# Side-chain swaps in a nanobody against HypA

The target is the archaeal hydrogenase maturation factor HypA.

Target sequence: MIHELQIASNLMQAVLEAAAGYDGVKKVEEVHLSIGRLTFVGEEQLRFCWQAVTEERELLKGSKLVISEEEVKVKCTSCGYQGDLEVKEDPLYHYMLPAFACPGCGSKVEIESGMGIMVRNVKLMVEDPEDDGDG

Starting nanobody, numbered sequentially along the chain: QVQLVESGGGLVQAGGSLRLSCAASGFTGRILIMYWYRQAPGKEREWVAAIATSSGKTEYADSVKGRFTISRDNAKNTVYLQMNSLKPEDTAVYYCYVYSGRGYWGQGTQVTVSA

Predicted complex (target, then binder):
Amino acid sequence: MIHELQIASNLMQAVLEAAAGYDGVKKVEEVHLSIGRLTFVGEEQLRFCWQAVTEERELLKGSKLVISEEEVKVKCTSCGYQGDLEVKEDPLYHYMLPAFACPGCGSKVEIESGMGIMVRNVKLMVEDPEDDGDG
Amino acid sequence: QVQLVESGGGLVQAGGSLRLSCAASGFTGRILIMYWYRQAPGKEREWVAAIATSSGKTEYADSVKGRFTISRDNAKNTVYLQMNSLKPEDTAVYYCYVYSGRGYWGQGTQVTVSA
């Protein structure tokens, strides 16, 4: 939950800065972001934090996070494997981090994606001609 | 100065109840979220519950849903954790955590649930 709170606070600042680049913005309706699986961000926890930090900012109040997940991609320099790495839930994971071993040879892999958080776009409600936002 | 004062811990039999309190004082900035965390012996500190101070919206860890209730007293900047149907695995030190520009931890209160 603390992790998600800091992400939400940083995201709020980034969205405010982005919205300031446009004229006539009345509200931000949606923030579309991708979240890497290796961030271990809880989506419901992030949405909770987003609502809390944006609640008293009229531009952002009532805005929603639309979240997609970024898959883990790895590269093994020992055997040349390139692809996905499954992050499995089992009892052992409750006490240790997921293993990052090559599924082909067992060597240590390099992570190429799945560690980032990125804003993909922002849906805005602007001044007239249309009242199509309901924020 | 910022203070978080936790109370209400103790020894209770399985199936019993306890109510924890955390009084927050001395904050100059707005308190946005108040949390409960816990740490069992030999384990990492884990999140238990959260409450957003303005909306009153709550969230719970799956392990405590339906048994624990977080609530707050707006006038006192105090958060409560009502713990019902306690199990031995709920035995831990319970910590209050408050975010207001930065994070602040309470000292913790021990909860021990005997079989």

All structures and outcomes here are predictions from a model, and none has been checked by experiment.

## CDR1, CDR2 and the target's Glu55 and Glu56

How does R30S+S54R+T58I, spanning CDR1 and CDR2, compare with the starting nanobody?

Result: It scores above the start and becomes the template, the best design so far, from which new mutants are made. Binder Ser54 hydrogen-bonds to target Glu55, whereas the longer, positive Arg54 lies against both Glu55 and Glu56 and forms a salt bridge with the latter. Binder position 30 trades its own salt bridge to Glu56 for a hydrogen bond, and position 58 still only grazes target Phe48. Arginine may serve this acidic patch better from its new position, though no swap is isolated.

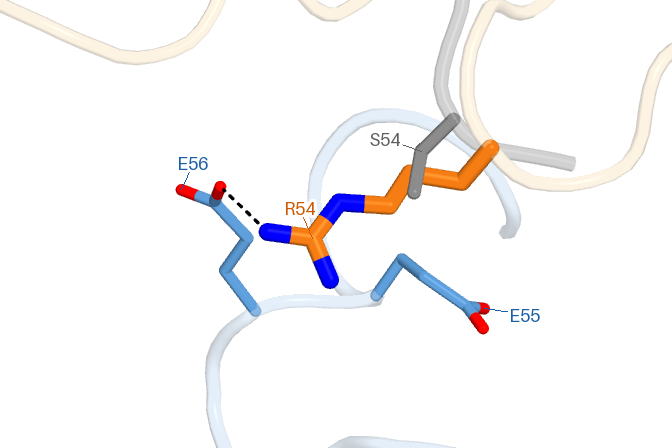
S54R beside target Glu55 and Glu56, with the old side chain gray, the new one orange and target residues blue. Dashes in these pictures mark polar contacts in a single prediction; a bond that most other predictions lack is treated as absent in the text.

What does L32D+I51S+R54L do in the same loops?

Result: The calculation strongly disfavors it, and the template stays. The mutant cannot be placed reliably on the target, so only the old contacts offer clues. Binder Leu32 rests against target Glu56, which would probably repel an aspartate, and leucine at binder position 54 cannot keep the salt bridge.

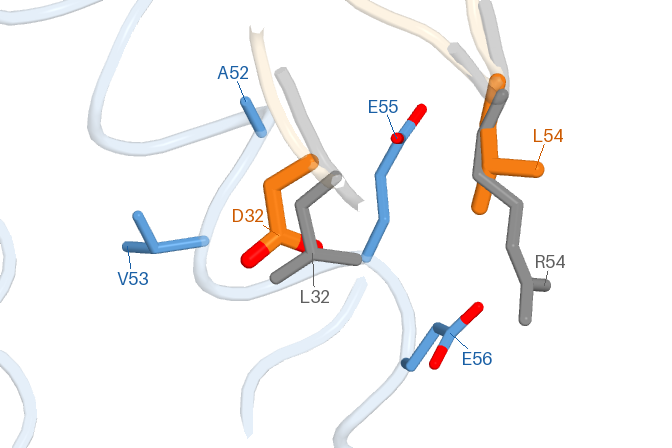
R54L and L32D with target Ala52, Val53, Glu55 and Glu56.

How does I51M+R54Y+Y99F, in CDR2 and CDR3, fare?

Result: This mutant scores below the template and is dropped. Binder Tyr54 offers target Glu56 a hydrogen bond in place of a salt bridge. Binder Phe99 still meets target Leu5 and Val53 but lacks the hydroxyl that bonds to Ser9, while Met51 remains peripheral. Elsewhere, binder Ile33 shifts from target Phe48 to Cys49, and binder Tyr35 gains contact with target Ile2 and a hydrogen bond to the Met1 backbone. The polar losses may outweigh those gains.

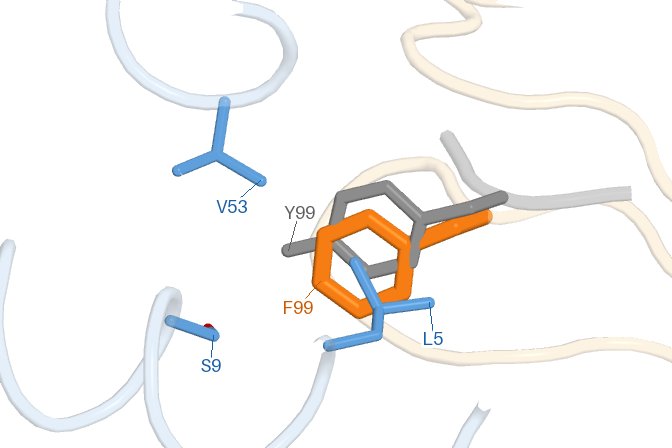
Y99F with target Leu5, Ser9 and Val53.

What follows from L32F+R54S+S55I, in CDR1 and CDR2?

Result: It scores far below the template and is discarded. No dependable complex emerges. Serine cannot keep the salt bridge to target Glu56, but the starting nanobody docks with Ser54, so that loss is unlikely to be the whole story. The binder's bulkier Phe32 and Ile55 may crowd the target helix near Glu56 and Gln51.

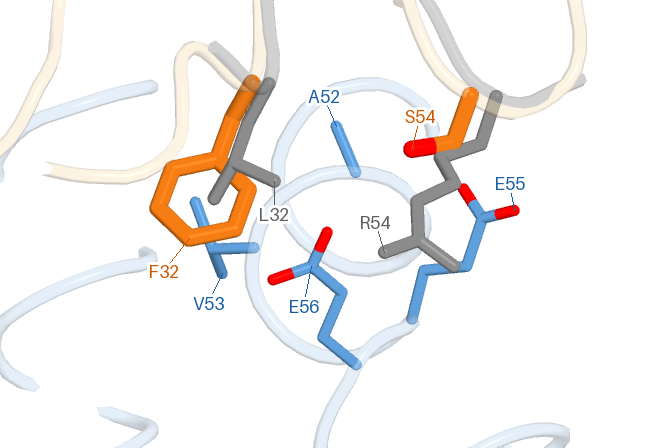
L32F and R54S near target Ala52, Val53, Glu55 and Glu56.

## CDR2 and the target's Phe48

Where does I58N+E59W+Y99S, in CDR2 and CDR3, stand?

Result: It is heavily disfavored, leaving the template in place. Its position on the target is uncertain. Binder Glu59 lies against target Phe48, where tryptophan may be too large. At binder position 99, serine is probably too short to reproduce tyrosine's contacts with target Leu5, Ser9 and Val53.

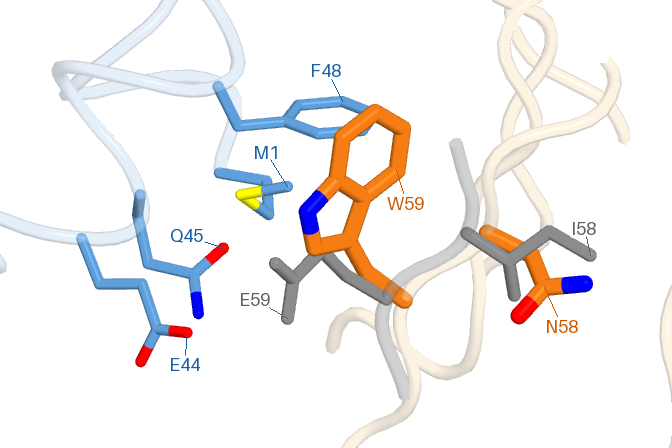
E59W and I58N, overlaid on the template's pose, with target Met1, Glu44, Gln45 and Phe48.

What happens with L32P+A52M+Y97W, one swap in each CDR?

Result: The mutant falls far below the template and is set aside. The model finds no convincing docking. Proline could distort CDR1, while the other swaps add bulk where binder Ala52 meets target Phe48 and binder Tyr97 meets target Ile2. Any of these could be responsible.

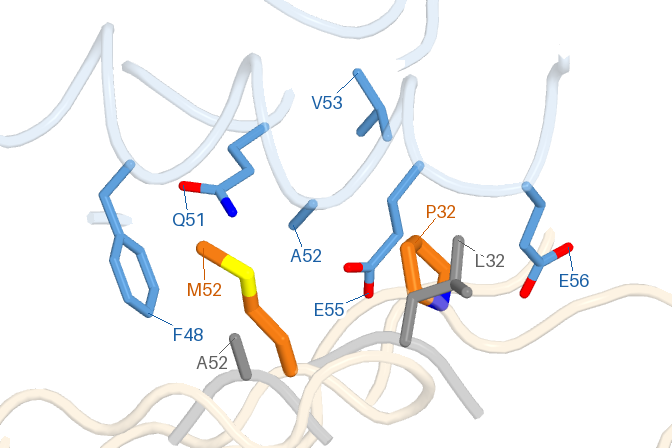
A52M and L32P along the target helix from Phe48 to Glu56.

How does the calculation treat A52R+R54S+I58T, all in CDR2?

Result: It disfavors the mutant by a wide margin, so the template holds. No trustworthy arrangement is predicted. Because binder Ser54 and Thr58 merely restore starting residues, suspicion falls on Arg52, whose long, charged side chain may fit poorly against target Phe48. Losing the salt bridge to target Glu56 could add to the cost.

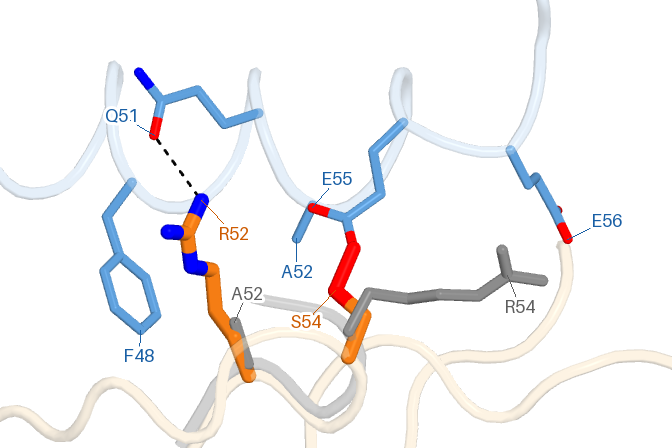
A52R and R54S with target Phe48, Gln51, Ala52, Glu55 and Glu56.

## The target's N-terminal helix

What is the effect of Y35W+I51G+Y97G, spread across the CDRs?

Result: It scores below the template and is not kept. Binder Trp35 retains target Leu5 but loses Met1, which binder Ala50 now touches. Glycine at binder position 97 has no ring to cover target Ile2, and binder Ile33 loses target Phe48, which position 51 still only brushes. Poorer coverage of hydrophobic surface is a plausible cause.

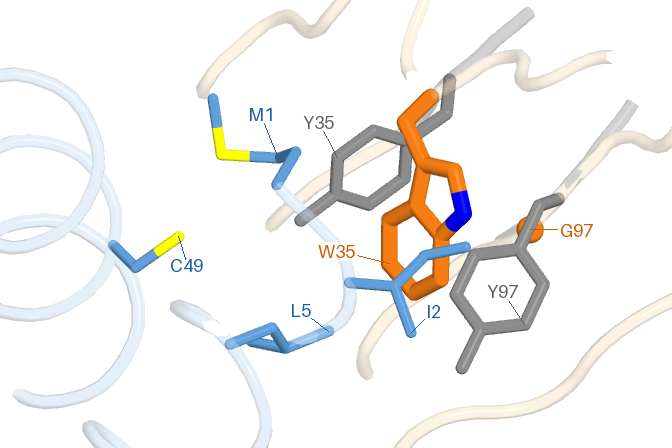
Y35W and Y97G with target Met1, Ile2, Leu5 and Cys49.

How does L32M+R54K+Y99F compare with the template?

Result: The calculation disfavors it, and it is dropped. Binder Lys54 preserves the salt bridge to target Glu56, while position 32 moves from that glutamate to target Val53. Binder Phe99 keeps target Leu5 but loses Val53 and the hydrogen bond to Ser9, which may account for the decline.

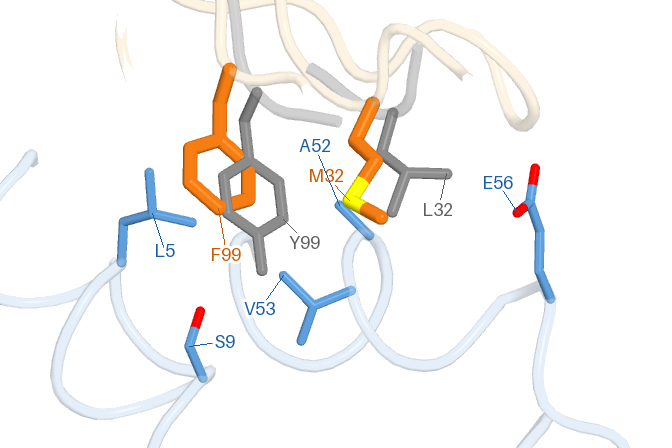
Y99F and L32M with target Leu5, Ser9, Ala52, Val53 and Glu56.

What does the CDR3 swap Y99F do alone?

Result: It scores below the template, so tyrosine stays. The ring still sits against target Leu5 and Val53, and only the hydrogen bond to target Ser9 disappears. This points to the hydroxyl as useful, and suggests that its removal also hurts the earlier mutants carrying this swap.

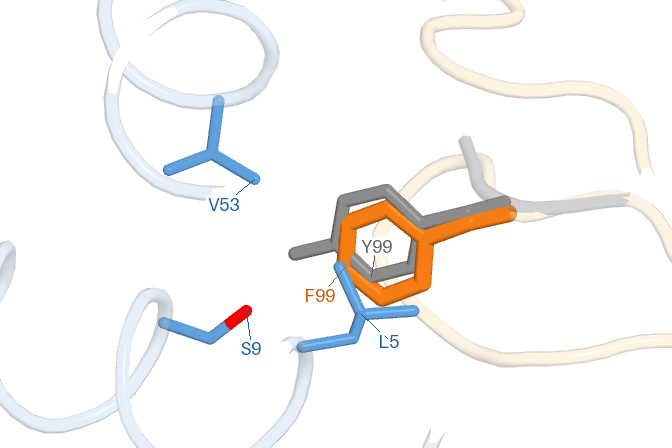
Y99F beside target Leu5, Ser9 and Val53.

What about A50P+R54K+Y99F, which adds swaps in CDR2?

Result: This combination is disfavored and left behind. Binder Pro50 touches target Met1 as well as Phe48, and Lys54 keeps the charge pairing with target Glu56. Binder Phe99 contacts only target Leu5, and the other swaps apparently fail to make up for its missing hydroxyl.

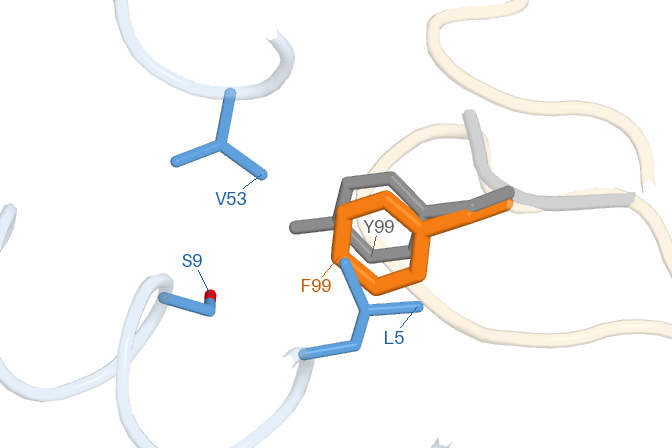
Y99F shown with target Leu5, Ser9 and Val53.

What does the CDR1 swap Y35F do alone?

Result: The calculation favors it, and it becomes the template. Binder Phe35 lies against target Met1 and Leu5 just as tyrosine does, so the contacts do not explain the gain. One possibility is that burying a hydroxyl among these nonpolar side chains is costly without a steady partner, such as binder Tyr99 has in target Ser9.

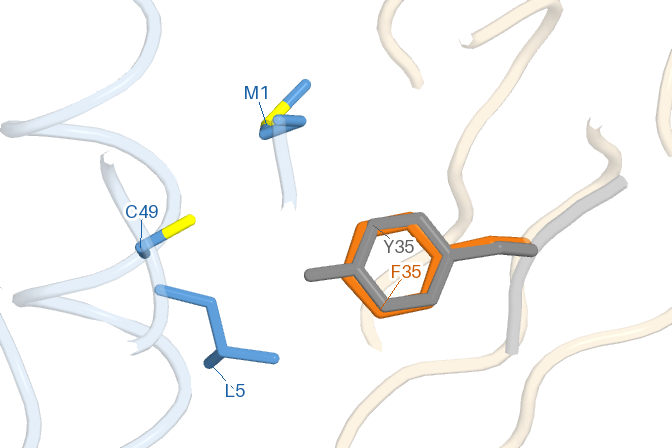
Y35F with target Met1, Leu5 and Cys49.

## The target surface from Glu44 to Glu56

How does A52I+T53A+E59L, all in CDR2, fare?

Result: It scores above the template and replaces it. Binder Ile52 extends beyond target Phe48 to reach target Gln51 and Ala52. Binder Leu59 removes a negative charge near target Glu44 and nestles against Met1, Glu44, Gln45 and Phe48. Binder position 53 makes no lasting contact before or after. Fuller packing and relief of repulsion are both likely contributors, though their shares are unknown.

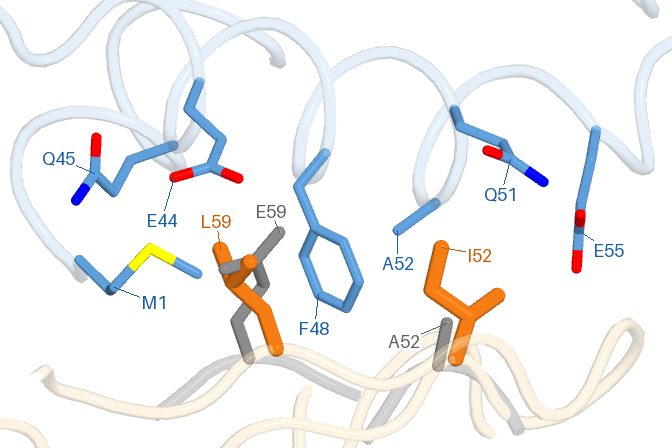
E59L and A52I with target residues including Met1, Glu44, Gln45, Phe48, Gln51 and Ala52.

What comes of F35M+A50M+L59W, in CDR1 and CDR2?

Result: It lands far below the template and is rejected. The model cannot settle on a complex. Binder Met50 and Trp59 may overfill the space around target Phe48, while Met35 removes a ring from beside target Met1 and Leu5. Both mutants with Trp59 fare very poorly, but neither isolates it.

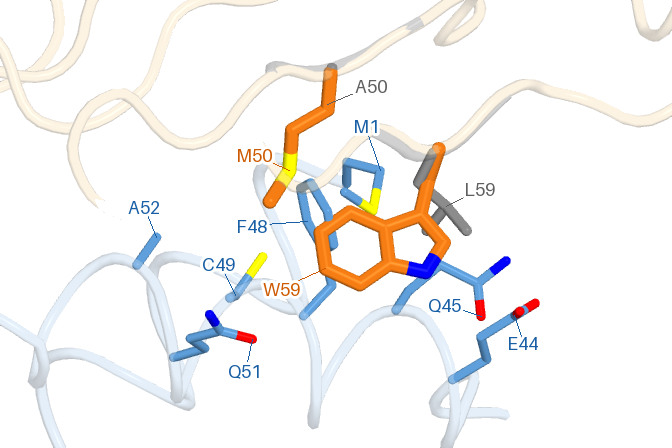
L59W and A50M, overlaid on the template's pose, with target residues including Met1, Glu44, Gln45 and Phe48.

Where does L32I+S55A+I58F, in the same loops, stand?

Result: It scores about level with the template, which is retained. Binder position 32 moves from target Glu56 to target Ala52, position 55 loses a backbone hydrogen bond to target Glu55, and position 58 still only skims target Phe48. Binder Phe35 gains target Ile2, while binder Lys57 loses its hydrogen bond to target Gln51 and binder Leu59 loses target Met1. These changes may be minor or may cancel out.

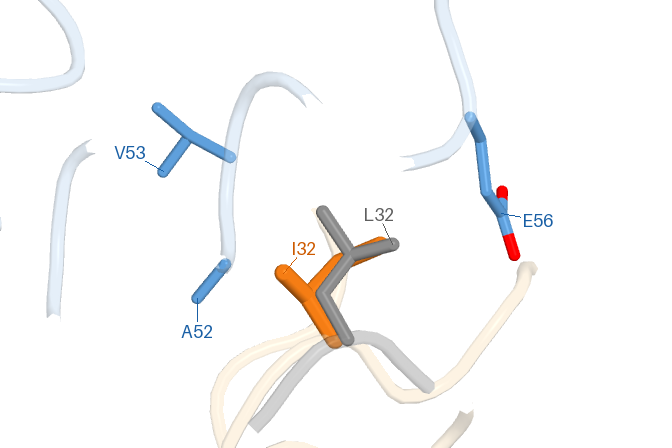
L32I with target Ala52, Val53 and Glu56.

## The whole interface

The best design carries R30S+Y35F+A52I+T53A+S54R+T58I+E59L. It scores far above the start, and its interface is predicted with moderate confidence.

Final sequence: QVQLVESGGGLVQAGGSLRLSCAASGFTGSILIMFWYRQAPGKEREWVAAIIARSGKILYADSVKGRFTISRDNAKNTVYLQMNSLKPEDTAVYYCYVYSGRGYWGQGTQVTVSA

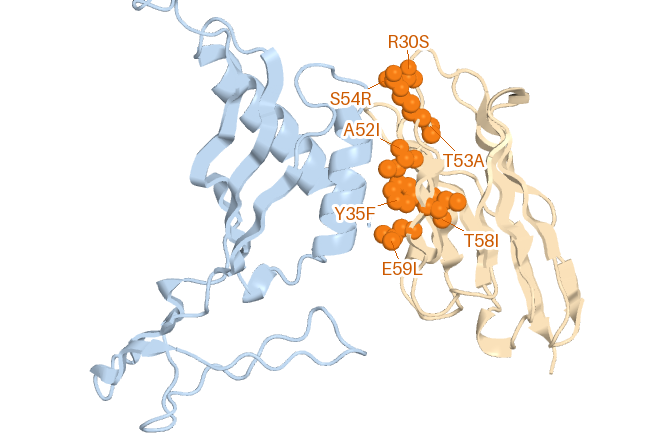
The final complex, with the target pale blue, the binder pale orange and side chains that differ from the start as orange spheres.

Against the target's N-terminal Met1, Ile2 and Leu5, the predictions favor an aromatic surface, supplied by binder Phe35, Tyr37, Trp47, Tyr97, Tyr99 and Trp105. Single swaps give the clearest preferences: phenylalanine over tyrosine at 35, and tyrosine over phenylalanine at 99, where the hydroxyl reaches target Ser9.

Around target Phe48, they favor medium-sized aliphatic residues at binder positions 52 and 59, alongside Ile33, Lys57 and a small Ala50. Near target Glu55 and Glu56, the favored design has binder Ser30 and Arg54. In the final model that arginine touches both glutamates but lacks the salt bridge and lies near the like-charged target Lys61, so the value of its charge is uncertain.

The disfavored combinations suggest avoiding long side chains at binder position 52, tryptophan at 59, an acid or proline at 32, and loss of the rings at 97 and 99. Each of these was tried only alongside other swaps, so these cautions remain inferences.